# Mutational analysis of a minibinder against a lipoyl-binding domain

The target is a lipoyl-binding domain-containing protein from Companilactobacillus: MAIDKYLWVEKGDDTTRIGLTAAGQEALGKVKFIDLPVVGREIKVGDSTGEVEAQKAVIEFESPVSGTIVKVNDKLTDNPELLNGSEKDAWLFEVNN

The starting design is a minibinder of 63 residues: SQEELIEIERELRALFRRARGIIDEEMRELYKEVKEALSEGDYERARRVLEEFRRAVEEAERR

A model of the two together, with the target as the first chain:
Amino acid sequence: MAIDKYLWVEKGDDTTRIGLTAAGQEALGKVKFIDLPVVGREIKVGDSTGEVEAQKAVIEFESPVSGTIVKVNDKLTDNPELLNGSEKDAWLFEVNN
Amino acid sequence: SQEELIEIERELRALFRRARGIIDEEMRELYKEVKEALSEGDYERARRVLEEFRRAVEEAERR
């Protein structure tokens, strides 16, 4: 999947957050399940970090950044519908800078 | 090791894809337990639970 259209990147001082853009949400439709990366995993740009199962598609997402996973959006395991809400709630994971 | 974490994570994802449409509550709990074990660096437990998940998927596929 081309990730520059469907993922946003928010760089902060200590961490960088990755989430799903409105375009990404629209392309998927209603999200049923998401597989998130494991905290502690070291990733590089282009690495497969997870997968979304949704009404319109099942999409494996690749990381737009390199780093170590320090946080994931734990709410998504039981509340995947958050990925169909605001872009701010549709964040996936954070890496250290 | 990162290599072992990545290997187990890949196997888990492949099994999760196979379970699509047939996953049940037991399988979801096994999936979560594998993730938890990986995050704790307990690869022995992660592999044991992964095998339980694989067997549950295979059983469900035969129904």
């Amino acid at each position: 999947m081309a990730i520059d259209k469907y993922l946003w990147v928010e760089k902060g001082d200590d961490t960088t957050r990755i989430g799903l853009t409105a375009a990404g949400q629209e392309a998927l439709g209603k999200v049923k399940f998401i597989d998130l990366p494991v905290v502690g995993r070291e990733i590089k740009v282009g690495d497969s970090t997870g997968e979304v199962e949704a009404q319109k598609a099942v999409i494996e997402f690749e990381s737009p950044v390199s780093g170590t996973i320090v946080k994931v959006n734990d709410k998504l395991t039981d509340n995947p519908e958050l990925l169909n809400g605001s872009e701010k709630d549709a964040w996936l994971f954070e890496v250290n800078n | 090791s990162q290599e072992e974490l990545i290997e187990i994570e890949r196997e888990l994802r492949a099994l999760f894809r196979r379970a699509r449409g047939i996953i049940d509550e037991e399988m979801r709990e096994l999936y979560k337990e594998v993730k938890e074990a990986l995050s704790e660096g307990d690869y022995e437990r992660a592999r044991r639970v992964l095998e339980e998940f694989r067997r549950a998927v295979e059983e469900a596929e035969r129904r």

The site comprises strands and loops along target F33 to E42, the acidic strand residues E51, E53 and E60, and the helical residues T77 and D78. The binder meets it with two helices. All structures and binding outcomes here are computed from models of the complex, and none is measured. Each mutant is made from and compared with the template, the best design so far.

## E9→N and L38→I

Binder E9 forms a salt bridge with target R41 and a hydrogen bond to the backbone of target V38, which both E9 and binder L38 touch. The prediction for this mutant is much weaker binding. It has no reliable pose, but the shorter, neutral asparagine probably cannot replace glutamate.

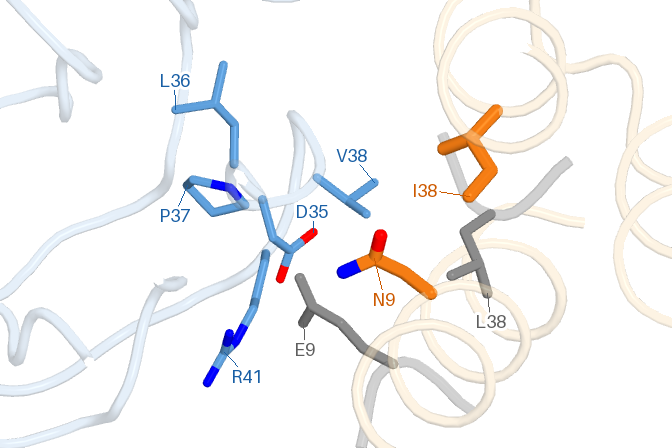
E9→N and L38→I near target V38 and R41, with old side chains gray, new ones orange and target residues blue. In every panel, a dashed line is a polar contact in that particular model; a bond that most other predictions lack is treated as absent in the text.

## K35→E

Binder K35 pairs with target D35, bonds to the target L36 backbone and touches target V38. With glutamate, the predicted grip loosens. The pose is uncertain, though losing the positive charge beside D35 is a plausible cause.

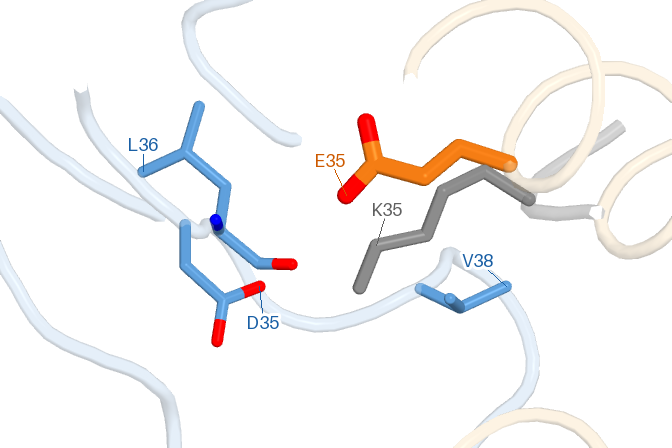
K35→E near target D35, L36 and V38.

## K35→L

Leucine now replaces the same lysine facing target D35. In a word, the prediction is worse, again without a dependable pose. Since a neutral replacement also suffers, lysine's polar contacts appear to matter.

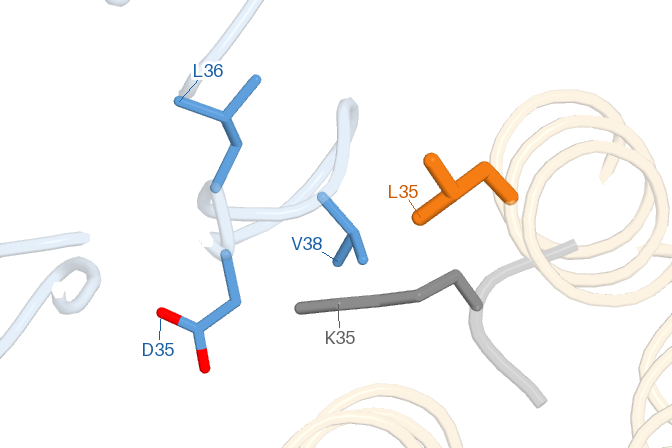
K35→L near target D35, L36 and V38.

## R13→N and R17→N

Binder R13 forms salt bridges with target D35 and E60, and binder R17 with target E51 and E60. As a result of these mutations, much predicted affinity is lost. No pose is trustworthy, but removing both charges probably leaves this acidic patch poorly complemented.

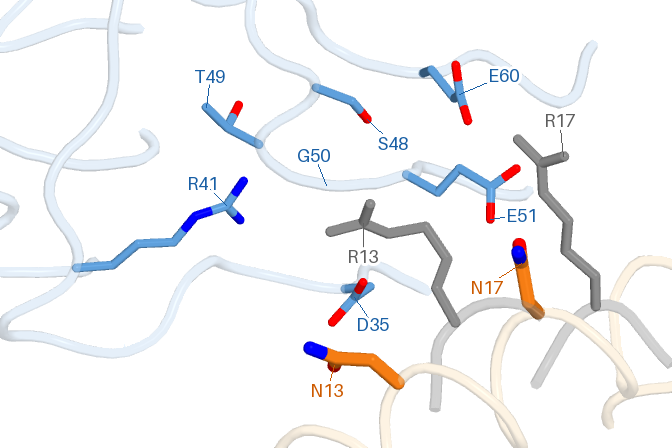
R13→N and R17→N near target D35, E51 and E60.

## Q2→N and R13→K

Binder Q2 bonds to the backbone of target G40 and E42, while R13 adds a hydrogen bond with target S48 to its salt bridges. Predicted binding is impaired, and the new contacts are unresolved. Both mutations keep similar chemistry, suggesting that reach or geometry matters.

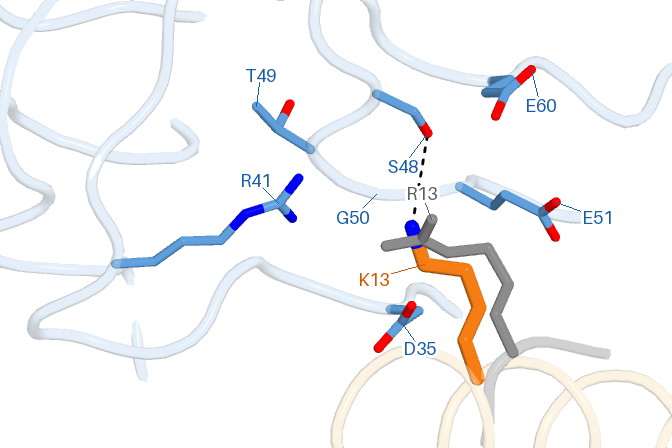
R13→K near target D35, S48 and E60.

## R13→L and L38→F

Binder R13 engages target D35 and E60, and L38 rests on target V38. This mutant is predicted to bind far worse and cannot be placed reliably. Leucine cannot pair with acids, although the bulk of phenylalanine may also contribute.

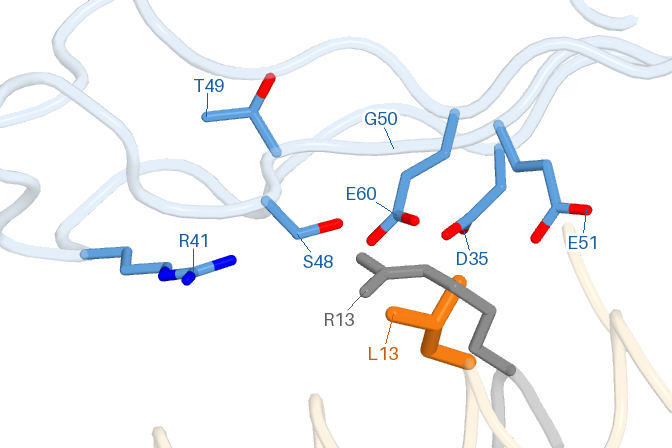
R13→L near target D35, G50 and E60.

## R13→N and L38→W

The same binder positions, facing the target's acids and V38, receive an amide and a large ring. The modelled grip loosens greatly. No convincing pose emerges, so lost charge and crowding both remain possible causes.

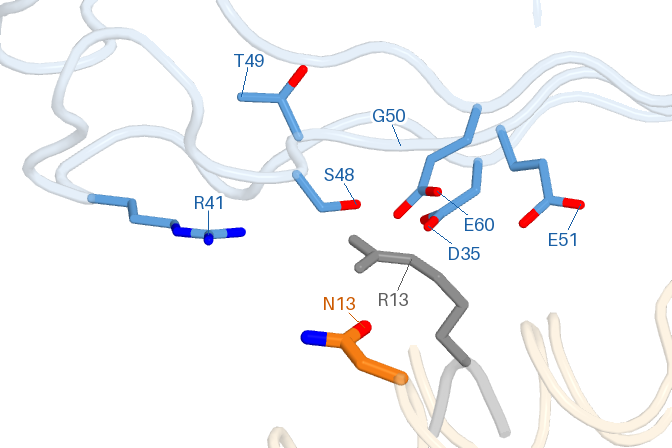
R13→N near target D35, S48 and E60.

## Q2→H and R17→S

Binder Q2 holds the target backbone at G40 and E42, and R17 pairs with target E51 and E60. In short, predicted binding is worse. The pose is unsettled, but serine cannot form salt bridges, and histidine may fit the backbone poorly.

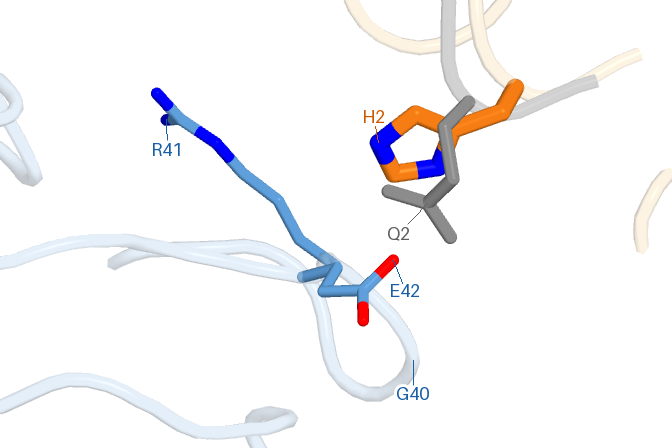
Q2→H near target G40, R41 and E42.

## F16→W and M27→Q

Binder F16 lies against target F33, whereas M27 has no lasting target contact. With these mutations, predicted affinity is gained, and both enter the template. W16 retains F33, reaches target D35 and T77, and bonds to the target I34 backbone, while Q27 remains uninvolved. The larger ring is the likely contributor, although it is not tested alone.

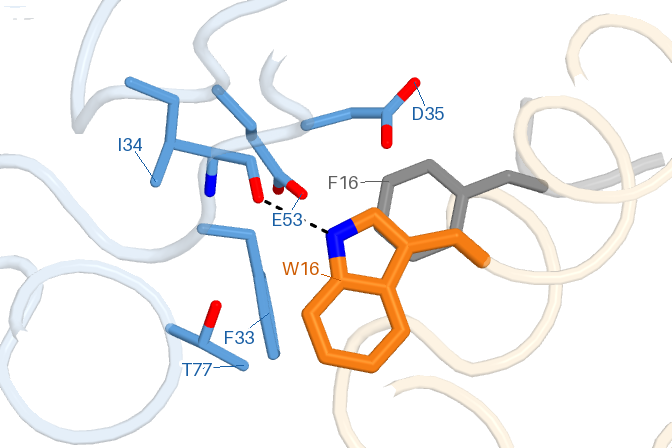
F16→W near target F33, I34, D35 and T77.

## G21→E and I23→M

In the binder's loop, G21 grazes target F33 and I23 makes no persistent contact. Predicted binding is improved, and both mutations are carried forward. E21 packs against F33 despite the nearby negative charge of target E53, and M23 stays off the interface. Binder W16 exchanges its backbone bond for packing on target I34 and E51. Fuller packing may explain the gain, but neither mutation is isolated.

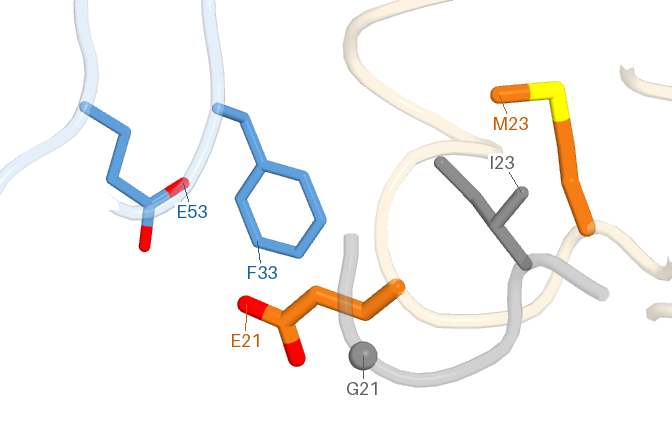
G21→E and I23→M with target F33 and E53.

## R13→Y and L38→R

In this template, binder R13 pairs with target D35 and L38 touches target V38. The mutant is expected to bind much more weakly and lacks a credible pose. Both changes seem mismatched, removing charge beside an acid and adding it beside a valine.

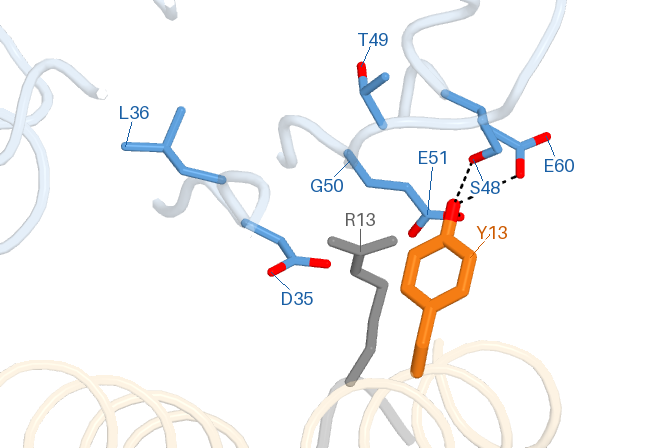
R13→Y near target D35, G50 and E60.

## Q2→N and I6→V

Binder Q2 bonds to the backbone of target G40 and E42, while I6 only brushes target R41. The predicted grip loosens sharply. V6 packs against R41, but N2 retains only E42, suggesting that the shorter amide cannot span the site.

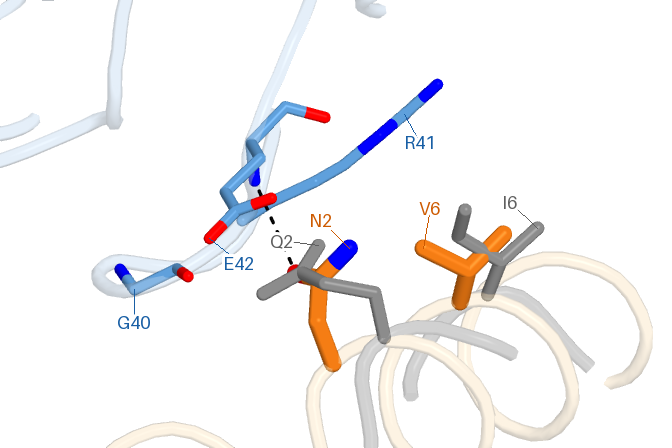
Q2→N and I6→V near target G40, R41 and E42.

## Q2→N

Binder Q2, which contacts target G40, R41 and E42, now changes alone. Put briefly, the prediction is far worse. N2 again loses the G40 bond and R41 packing. Removing one methylene is thus sufficient, probably because the amide needs glutamine's reach.

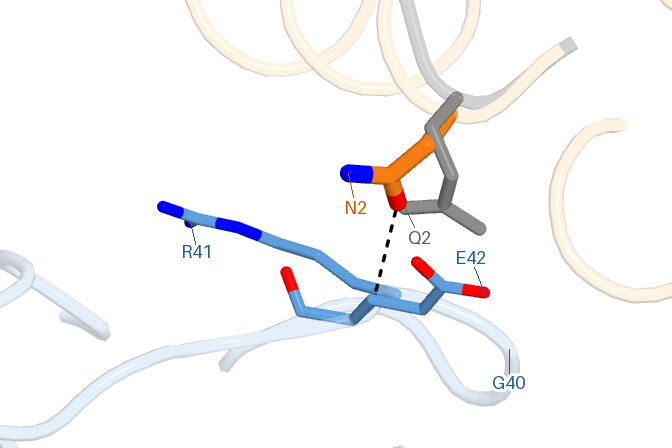
Q2→N near target G40, R41 and E42.

## E21→N and K32→R

Binder E21 rests on target F33, and K32 touches target T77 and pairs with target D78. As a result of the mutations, predicted affinity falls steeply. R32 keeps lysine's contacts, but N21 disengages and binder W16 loses target I34 and D35. Poorer packing around F33 may be responsible, though arginine cannot be excluded.

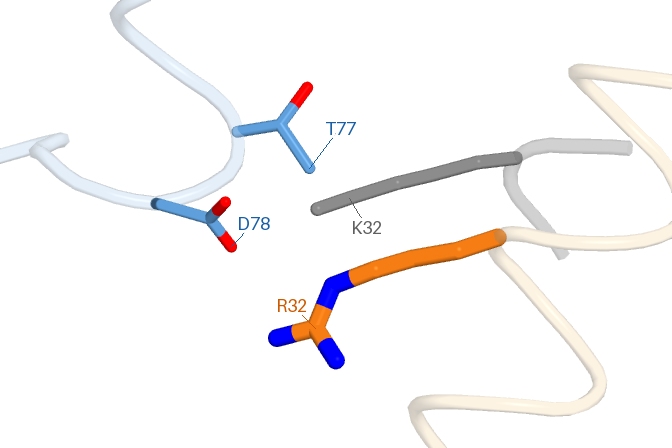
K32→R near target T77 and D78.

## R17→K and L38→F

Binder R17 bridges target E51 and E60, and L38 contacts target V38. Modelled binding is severely impaired. F38 still meets V38, while K17 keeps the E51 salt bridge and touches target F33 but loses E60. Arginine's broader charged group may be needed to span the acids.

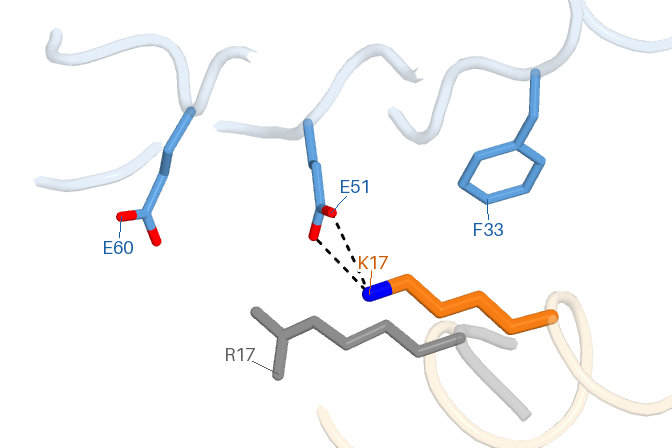
R17→K near target F33, E51 and E60.

## R17→Y and K32→F

Binder R17 pairs with target E51 and E60, and K32 with target D78. Here the prediction is much poorer binding. Y17 merely skims target E51 and E53, and F32 keeps only target T77. The missing salt bridges are the likely cause.

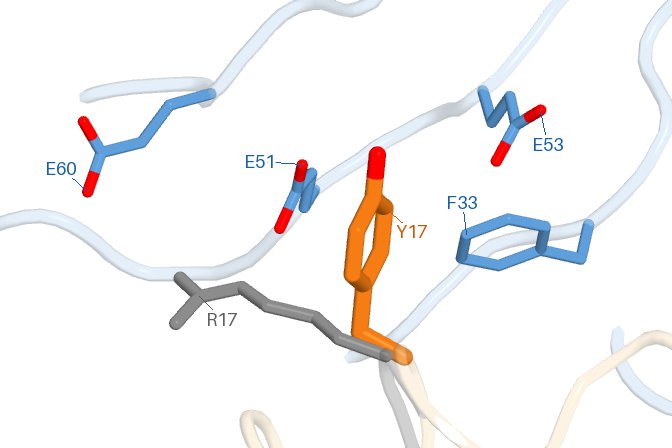
R17→Y near target E51, E53 and E60.

## R13→E and R28→K

Binder R13 and R28 form salt bridges with target D35 and D78, respectively. The computed grip loosens greatly. E13 puts a negative charge beside D35, and K28 scarcely reaches target T77 and D78. Repulsion in place of attraction plausibly accounts for the loss.

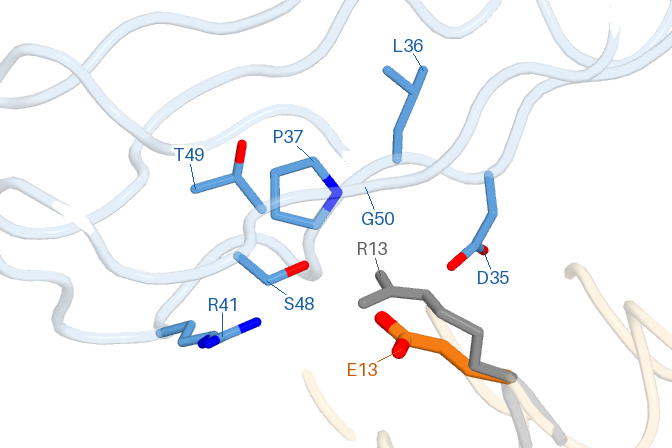
R13→E near target D35 and R41.

## K32→H and S39→M

Binder K32 contacts target T77 and D78, while S39 lies against target V39. In sum, predicted binding is far worse. Both new residues keep their packing partners, but the D78 salt bridge disappears, presumably because histidine is mostly neutral. Methionine may share responsibility for the decline.

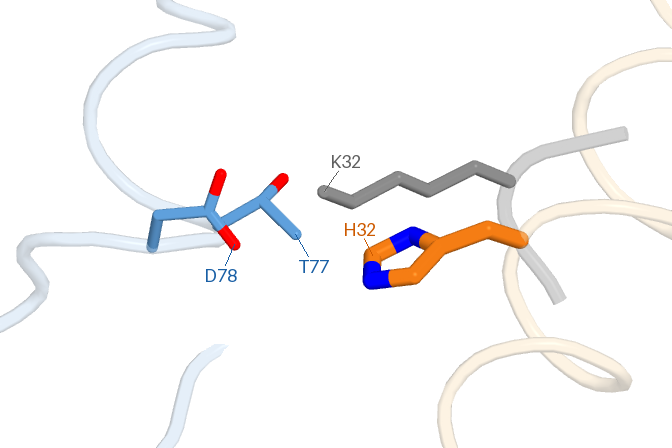
K32→H near target T77 and D78.

## R28→K

Binder R28, paired with target D78, now changes alone. As a result, predicted affinity is gained, and the mutation is kept. K28 preserves the salt bridge and adds packing against target T77, which may explain the benefit. This also implicates R13→E in the earlier paired mutant.

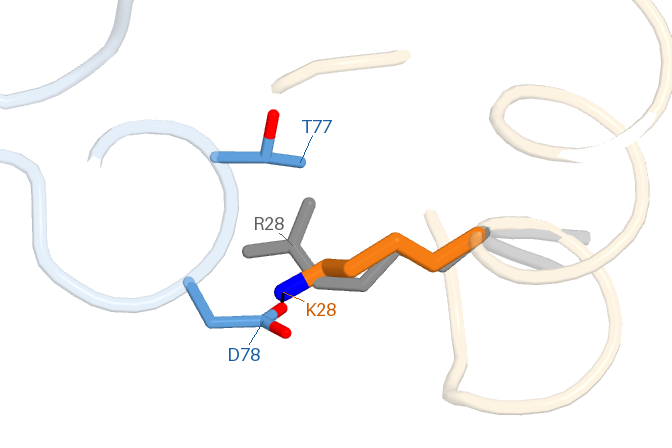
R28→K near target T77 and D78.

## F16→W, G21→E, I23→M, M27→Q and R28→K together

The best design carries these mutations and is predicted to bind far better than the start, with a confidently modelled interface: SQEELIEIERELRALWRRAREIMDEEQKELYKEVKEALSEGDYERARRVLEEFRRAVEEAERR

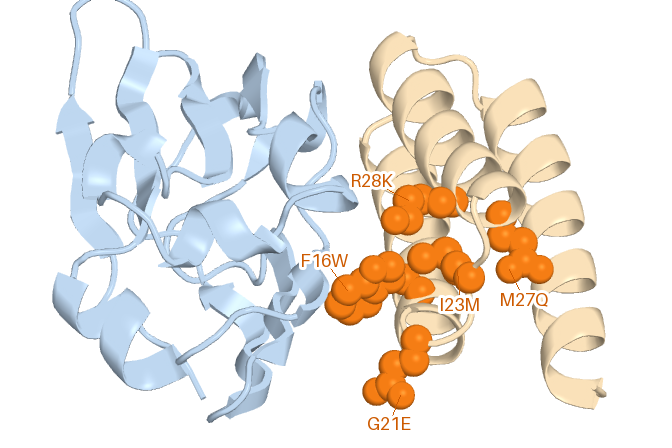
The final complex, with the target pale blue, the binder pale orange and side chains that differ from the start as orange spheres.

The predictions favor positive side chains opposite the target's acids: arginine at binder position 13 for D35, arginine at 17 for E51 and E60, lysine at 35 for D35, and lysines at 28 and 32 for D78. They also favor glutamine at position 2, long enough to bond to the target backbone at G40 and E42. Binder W16 and E21 cover target F33, while binder E9 and L38 hold the region around target V38.

The changes to avoid, on these predictions, are shortening Q2, neutralizing or reversing the salt-bridging charges, and treating lysine as equivalent to arginine at 13 or 17. The evidence is most direct at binder positions 2, 28 and 35, where mutations are tested singly; the other preferences are inferred from paired mutations.